Single-residue changes in a minibinder designed against a Micrococcales iron chaperone

The target is an iron chaperone from Micrococcales, modelled with the sequence: MAEFTDYIAGLGEPEKSAVERIHQRALSRLEGVEEGLGYGMPALTYHGKTLLSVQVAKSHIAYYPFSGAVVGALEGDLANFDHSKGTIRFSVDHPLPDDLVDRLIDLRRAEIDLKPGK

The starting design is a 64-residue minibinder with the sequence: DEEEEEYYDEAFDMIYDVLERKGKENLEDEVMDYLEEMVDEAGKLDPKEFRKLAREALYKILFA

Predicted structure:
């Protein structure tokens, strides 16, 4: 199934390209990324656990790291982005820098490697 | 209509915030896994109900 790819296909520009960029960074950083549903949302998965999801909202784009600890570890890097423990908000005009996206992915991957899902 | 993402945000933020306030961050994976099981069992879930399931998952892991 290609739930995350199908979600992207339904988006309009410029948001579509913004989400596609995050998808490609995950694929470039690790092997074994799959697509599925996480908590009912289209998501990327890794070793049976949710890796990330990205959802376009009315006034922003939401990145879901699925880990409060990952957000906590990156609070300094997130200072310029509106965020909660569960969601990081960005936009086409104020994107997450590539290195921040890479850090989000790497930290969640490391969590999953320690406690892979079923 | 466009508030589905906010329902997810509120639910996840509540879980993480409650666990932090109680000093129980080590239980995060258990709460989130239980929540995903409930969502999977529900089949098609109205996003408005997501927060109720998140609260139930918290209660189950912390107190039941």
């Amino acid at each position: 199934m290609a739930e995350f790819t199908d979600y992207i296909a339904g988006l309009g520009e410029p948001e579509k390209s913004a989400v596609e960029r995050i998808h490609q960074r995950a694929l470039s950083r690790l092997e074994g990324v799959e697509e599925g549903l996480g908590y009912g949302m289209p998501a990327l998965t890794y070793h049976g656990k949710t890796l990330l999801s990205v959802q376009v909202a009315k006034s922003h784009i939401a990145y879901y790291p699925f880990s409060g600890a990952v957000v906590g570890a990156l609070e300094g890097d997130l200072a310029n982005f509106d965020h909660s423990k569960g969601t990081i908000r960005f936009s086409v005009d104020h994107p997450l820098p590539d290195d921040l996206v890479d850090r989000l992915i790497d930290l969640r991957r490391a969590e999953i490697d320690l406690k892979p899902g079923k | 209509d466009e508030e589905e993402e906010e329902y997810y945000d509120e639910a996840f933020d509540m879980i993480y915030d409650v666990l932090e306030r109680k000093g129980k961050e080590n239980l995060e994976d258990e709460v989130m896994d239980y929540l995903e099981e409930m969502v999977d069992e529900a089949g098609k879930l109205d996003p408005k109900e997501f927060r109720k399931l998140a609260r139930e998952a918290l209660y189950k892991i912390l107190f039941a």

Every structure and every statement about binding here comes from computation, not from experiment.

The first variant carries Y8M, in helix 1 of the binder, and its predicted affinity is about the same as that of the starting design. The tyrosine lies against target M41 and Y64, whereas methionine retains only M41. Nearby, binder D9 trades its hydrogen bonds to target S84 and T87 for one to Y64, and this rearrangement may help offset the loss of the ring. The starting design remains the parent sequence, on which the next variant is built.

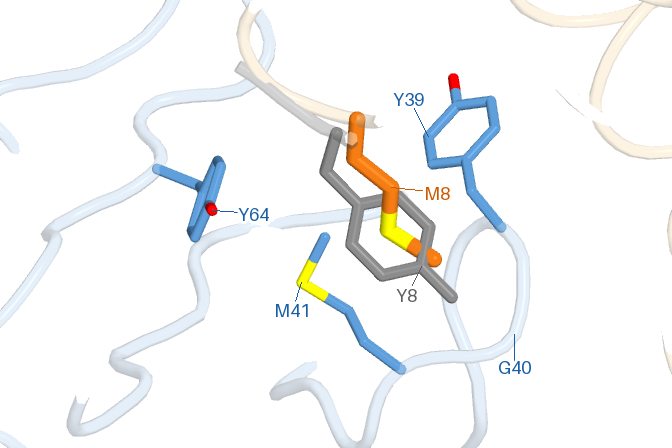
Y8M near target Y39, M41 and Y64, with the old side chain in gray, the new one in orange and target residues in blue. Throughout, dashed lines are the polar contacts of just the one model drawn; the text counts only contacts that most of the models share.

With Y16F, further along helix 1, predicted affinity increases. Both rings rest against target S67, G68, K85 and G86, but phenylalanine cannot form the tyrosine's hydrogen bond to the S67 backbone. Elsewhere, binder M32 gains contact with target F66, and binder E28 comes close to the similarly charged target E111. The ring appears to be what matters, and the hydroxyl may cost more to remove from water than its hydrogen bond repays. Y16F joins the parent sequence.

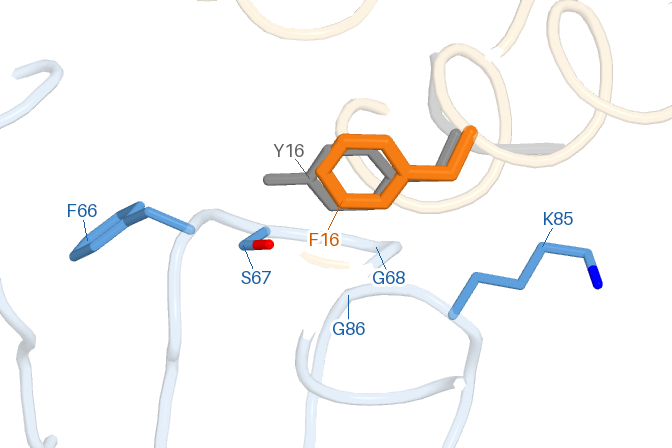
Y16F beside target F66, S67, G68, K85 and G86.

The neighbouring change D17N leaves predicted affinity essentially level. Aspartate and asparagine are similar in size, and each touches target K85, which suggests that the negative charge contributes little at this position. The change is not kept.

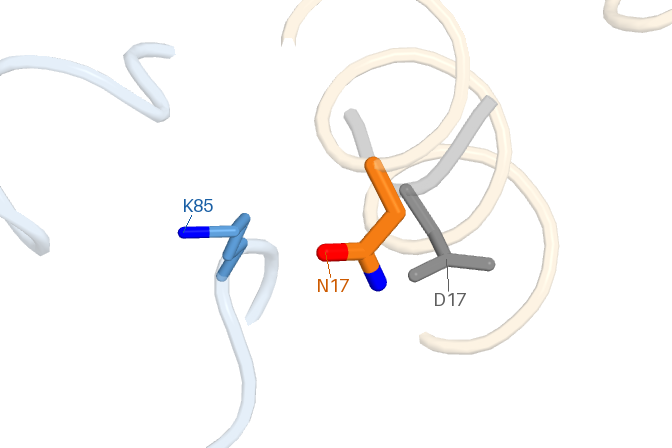
D17N with target K85.

D9Y, also in helix 1, brings a large predicted loss. The aspartate forms hydrogen bonds with target S84 and T87 and a salt bridge with R89, while tyrosine merely leans against T87. Further along the helix, binder D13 loses its contacts with target S84 and K85, and binder D17 also parts from K85. A plausible reading is that the bulky ring prevents this stretch of helix from seating properly. The parent sequence stays as it is.

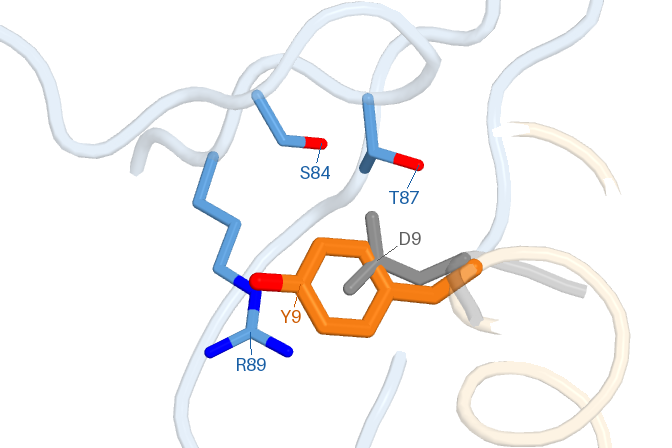
D9Y facing target S84, T87 and R89.

In helix 2, E36L makes no appreciable difference to predicted affinity. Leucine preserves the glutamate's contact with target Y39 and adds one with G38, and binder Y8 gains a hydrogen bond to the backbone of target Y39. The carbon chain of glutamate may already supply what the target ring needs from this position, and the change is set aside.

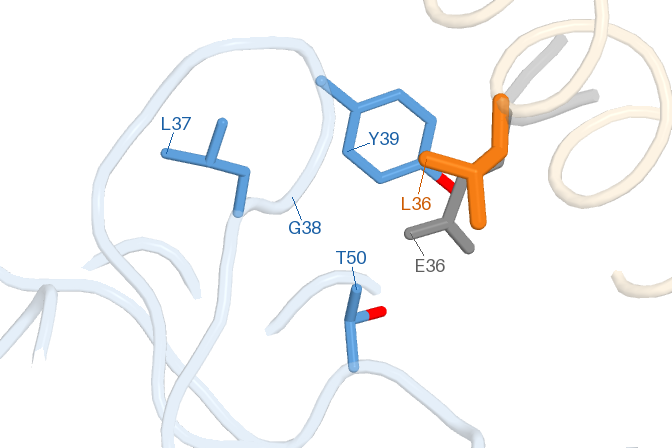
E36L alongside target L37, G38, Y39 and T50.

Predicted affinity is much lower for E28F, another helix 2 variant. The glutamate sits against target S67 and accepts a hydrogen bond from the G68 backbone, whereas phenylalanine finds no lasting contact with the target. Binder E2 and D9 also lose hydrogen bonds, to target S59 and S84 respectively. Any relief from removing a negative charge near target E111 seems to be outweighed by the loss of a polar anchor, and E28 is retained.

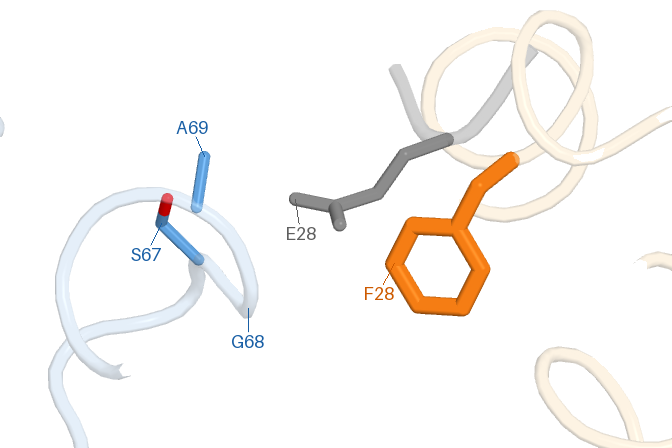
E28F next to target S67, G68 and A69.

E5R reverses a charge near the start of helix 1, and predicted affinity decreases. The glutamate touches target A62 and forms a salt bridge with R89; arginine gives up both and hydrogen-bonds to target Q55 instead. Binder Y8 loses contact with target Y64, and the hydrogen bonds of binder D9 and D13 are rearranged. A positive side chain is probably a poor neighbour for target R89, and the variant is discarded.

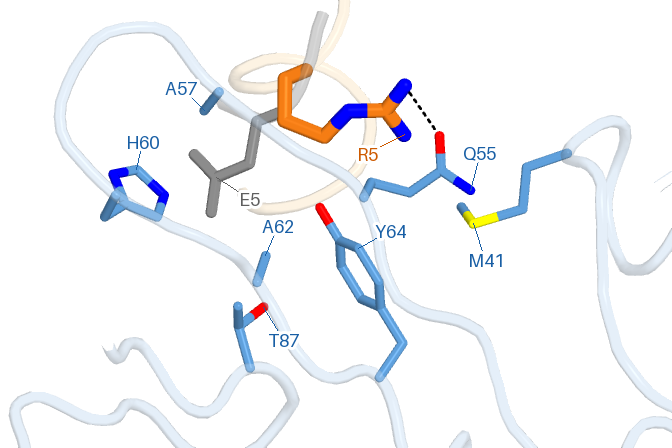
E5R among target residues including Q55, H60, A62 and Y64.

For F50V, in helix 3, there is neither a clear predicted gain nor a clear loss. Phenylalanine reaches target Y39, while the shorter valine has no persistent partner on the target. Binder Y8 now meets that tyrosine and hydrogen-bonds to its backbone, which may compensate. The parent sequence keeps F50.

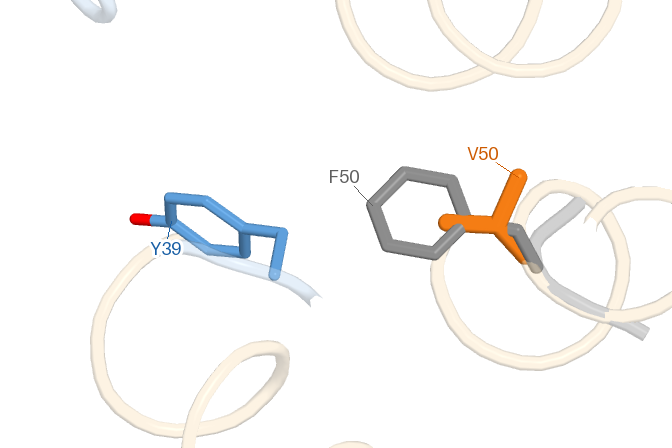
F50V with target Y39.

Near the binder's amino terminus, E2N gives much the same predicted affinity as the parent sequence. Glutamate hydrogen-bonds to the backbone of target K58 and to both the backbone and side chain of S59. Asparagine keeps the bond to K58 and rests against that residue, but lets go of S59. The S59 bonds therefore appear dispensable in this setting, and the change is not carried forward.

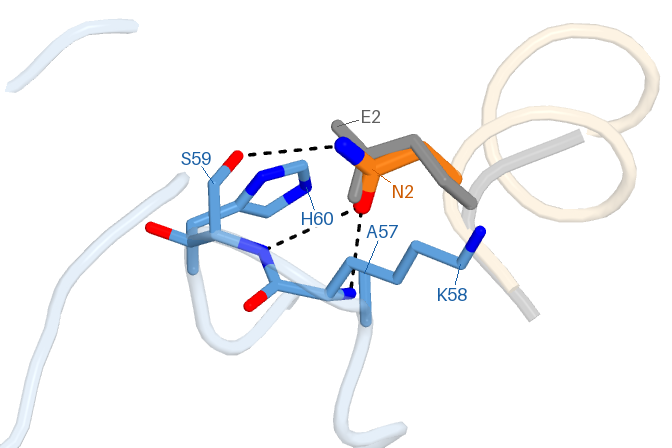
E2N beside target A57, K58, S59 and H60.

A predicted loss follows from E5K in helix 1. Lysine leaves the glutamate's partners, target A62 and R89, to lie along Q55, V56 and A57, with a hydrogen bond to the V56 backbone. Binder E2 loses its bonds to target S59, and binder Y8 again separates from target Y64. Both basic residues find new contacts yet fare worse, which supports the inference that position 5 is best paired by charge with target R89. E5 stays.

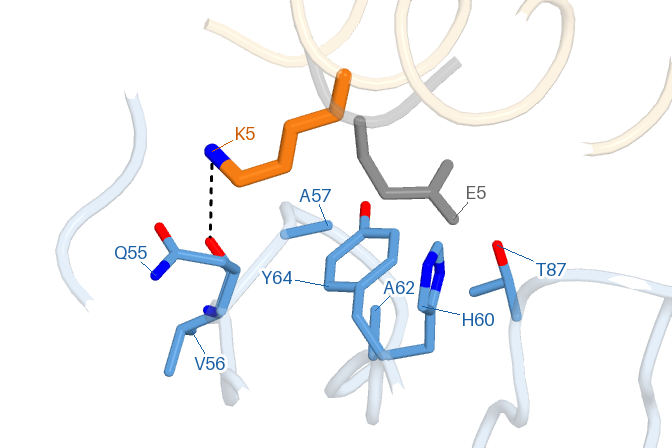
E5K among target residues including Q55, V56, A57 and A62.

When D9T is introduced into helix 1, predicted affinity is higher. Threonine stays against target T87 and hydrogen-bonds to it, but lacks the aspartate's links to S84 and R89. Binder D13 now hydrogen-bonds to target S84 and switches from the K85 backbone to that of G86, while binder E5 adds a bond to target H60. Since threonine and tyrosine both remove the salt bridge, its absence alone cannot explain the D9Y result. A compact side chain that bonds to T87 and lets its neighbours settle seems more important. D9T joins Y16F in the parent sequence.

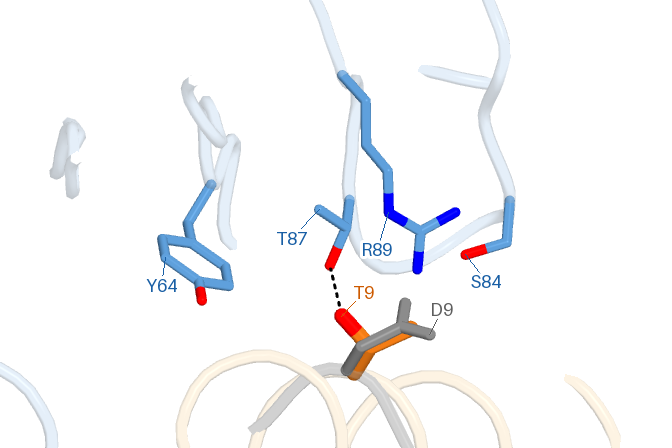
D9T facing target Y64, S84, T87 and R89.

E28D shortens a helix 2 side chain by one carbon, and predicted affinity decreases sharply. Aspartate only grazes target G68, without the glutamate's backbone hydrogen bond or its contact with S67. Along the same helix, binder M32 loses target F66 and binder E36 loses a hydrogen bond to target T50. Taken with E28F, this suggests that the position needs both a hydrogen-bond acceptor and the length to deliver it, so charge alone is insufficient. The change is rejected.

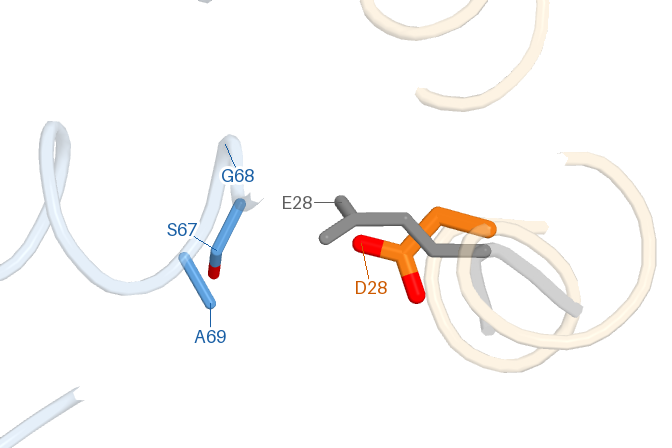
E28D next to target S67, G68 and A69.

The same shortening at the start of helix 1, E2D, has little effect on predicted affinity. Aspartate loses the glutamate's contacts with target H60 but maintains the hydrogen bonds to K58 and S59. As with asparagine, this target loop seems able to accommodate a shorter polar partner, perhaps because the end of a helix adjusts easily. The parent sequence retains E2.

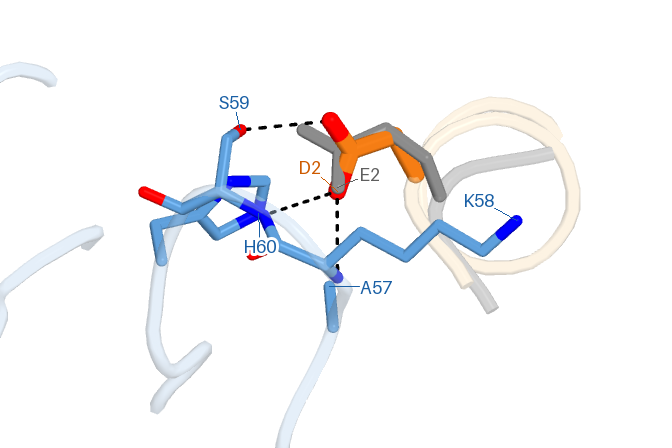
E2D beside target A57, K58, S59 and H60.

Predicted affinity holds steady with D29E in helix 2. Either acid forms a salt bridge with target K49, whose long, flexible side chain can presumably adapt to the extra carbon. The change is not adopted.

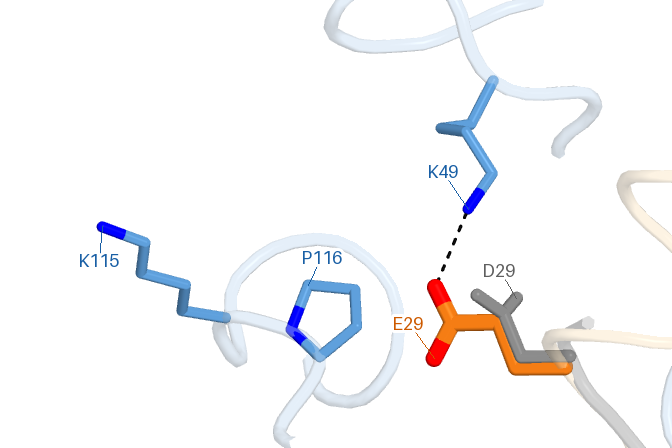
D29E near target K49, K115 and P116.

At the adjacent position, E30D is also predicted to be roughly neutral. The glutamate has no regular contact with the target, whereas aspartate forms a salt bridge with target K115. Ion pairs exposed to water often contribute little, which may be why the added contact brings no clear benefit. E30 remains in place.

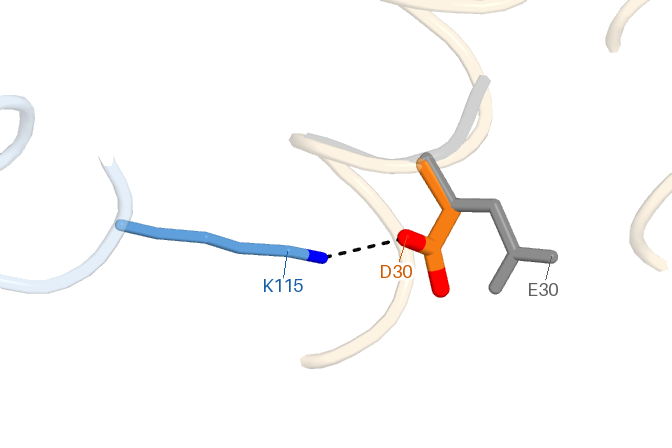
E30D with target K115.

The D1S variant, altered in the loop preceding helix 1, is on a par with the parent sequence in predicted affinity. Both residues make only glancing contact with target V56 and A57, although binder E2 gains a contact with A57 in the variant. The terminal residue seems too peripheral to matter much, and the change is dropped.

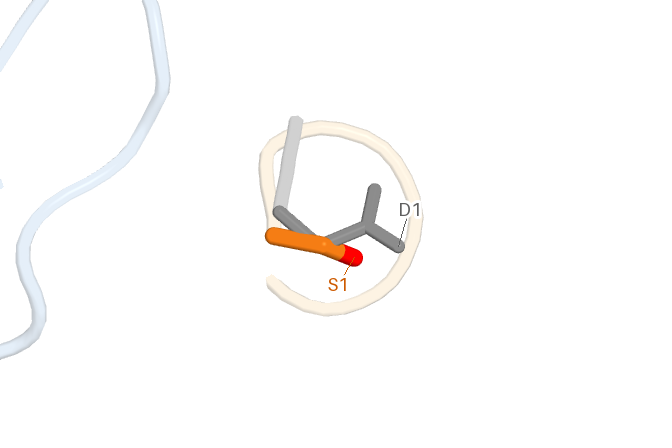
D1S, with no target residue close enough to be drawn.

F12Y adds a hydroxyl in the middle of helix 1 and produces a large predicted loss. Phenylalanine nestles among target Y39, M41, Y64 and F66. Tyrosine keeps the other partners but loses Y39, and binder E2 no longer rests against target K58. The hydroxyl gains no hydrogen bond to the target, so it probably crowds this largely nonpolar site or is buried there without a partner. F12 is retained.

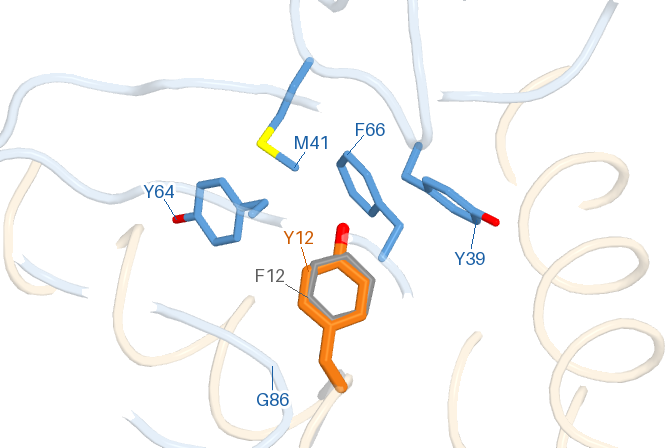
F12Y among target Y39, M41, Y64, F66 and G86.

In helix 3, K52Q leaves predicted affinity about where it was. Neither lysine nor glutamine engages the target consistently, so removing the charge presumably has little bearing on the interface. The parent sequence is unaltered.

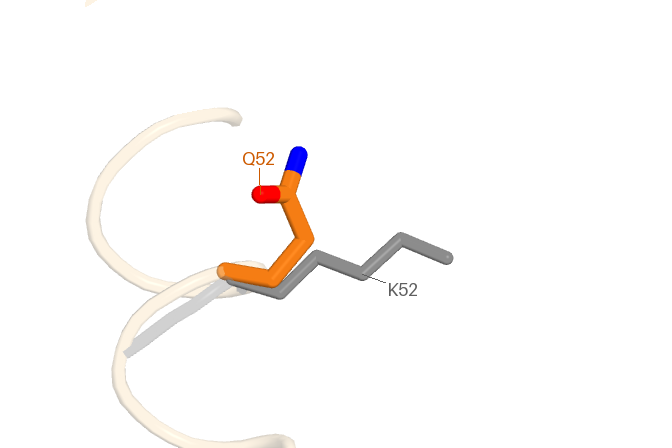
K52Q, with no target residue near enough to be shown.

D17N, now made in a helix 1 that also carries T9, again yields no real change in predicted affinity. In this background the aspartate forms a salt bridge with target K85, which asparagine only brushes. Binder E20 also pairs with that lysine and may make the bridge from D17 redundant. The change is not kept.

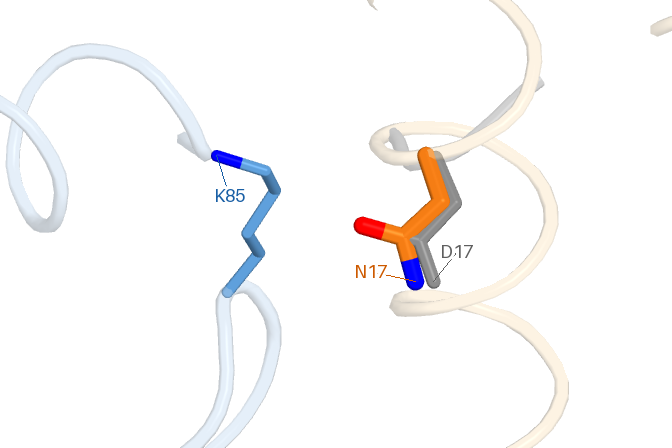
D17N shown with target K85.

The best design thus combines Y16F and D9T. Its predicted affinity is much higher than that of the starting design, and its interface is modelled with confidence.

Its sequence is: DEEEEEYYTEAFDMIFDVLERKGKENLEDEVMDYLEEMVDEAGKLDPKEFRKLAREALYKILFA

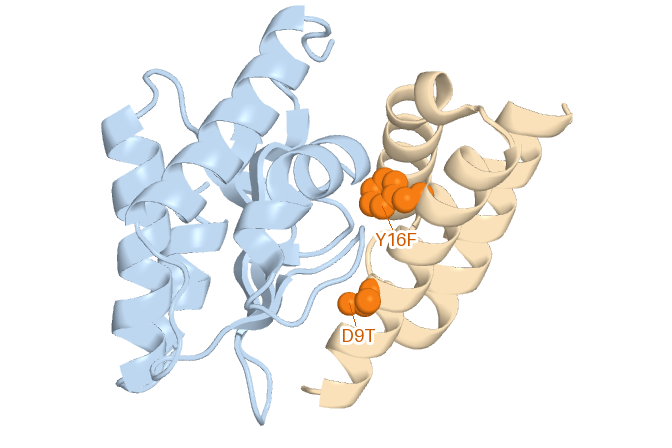
The whole final complex, with the target in pale blue, the binder in pale orange and the side chains changed by D9T and Y16F as orange spheres.

Taken together, the predictions favor a binder that presents nonpolar rings from helix 1, flanked by polar side chains of the appropriate size. Phenylalanine is preferred to tyrosine both at binder position 12, among target Y39, M41, Y64 and F66, and at position 16, against target S67, G68, K85 and G86. Position 9 does best with the small, polar threonine bonded to target T87, while binder D13 engages target S84 and G86. Glutamate is favored at position 5, where it pairs with target R89, and at position 28 in helix 2, where it reaches the backbone of target G68.

Binder M32, L35 and V39 gather around target Y39, although no variant tests their individual contributions. Binder positions 1, 2, 8, 17, 29, 30, 36, 50 and 52 tolerate the changes tried, and a peripheral salt bridge gained or lost barely moves predicted affinity. What the predictions disfavor is a positive charge at position 5 and, more strongly, a bulky ring at position 9, a hydroxyl on the ring at position 12, or a shorter acid or nonpolar ring at position 28.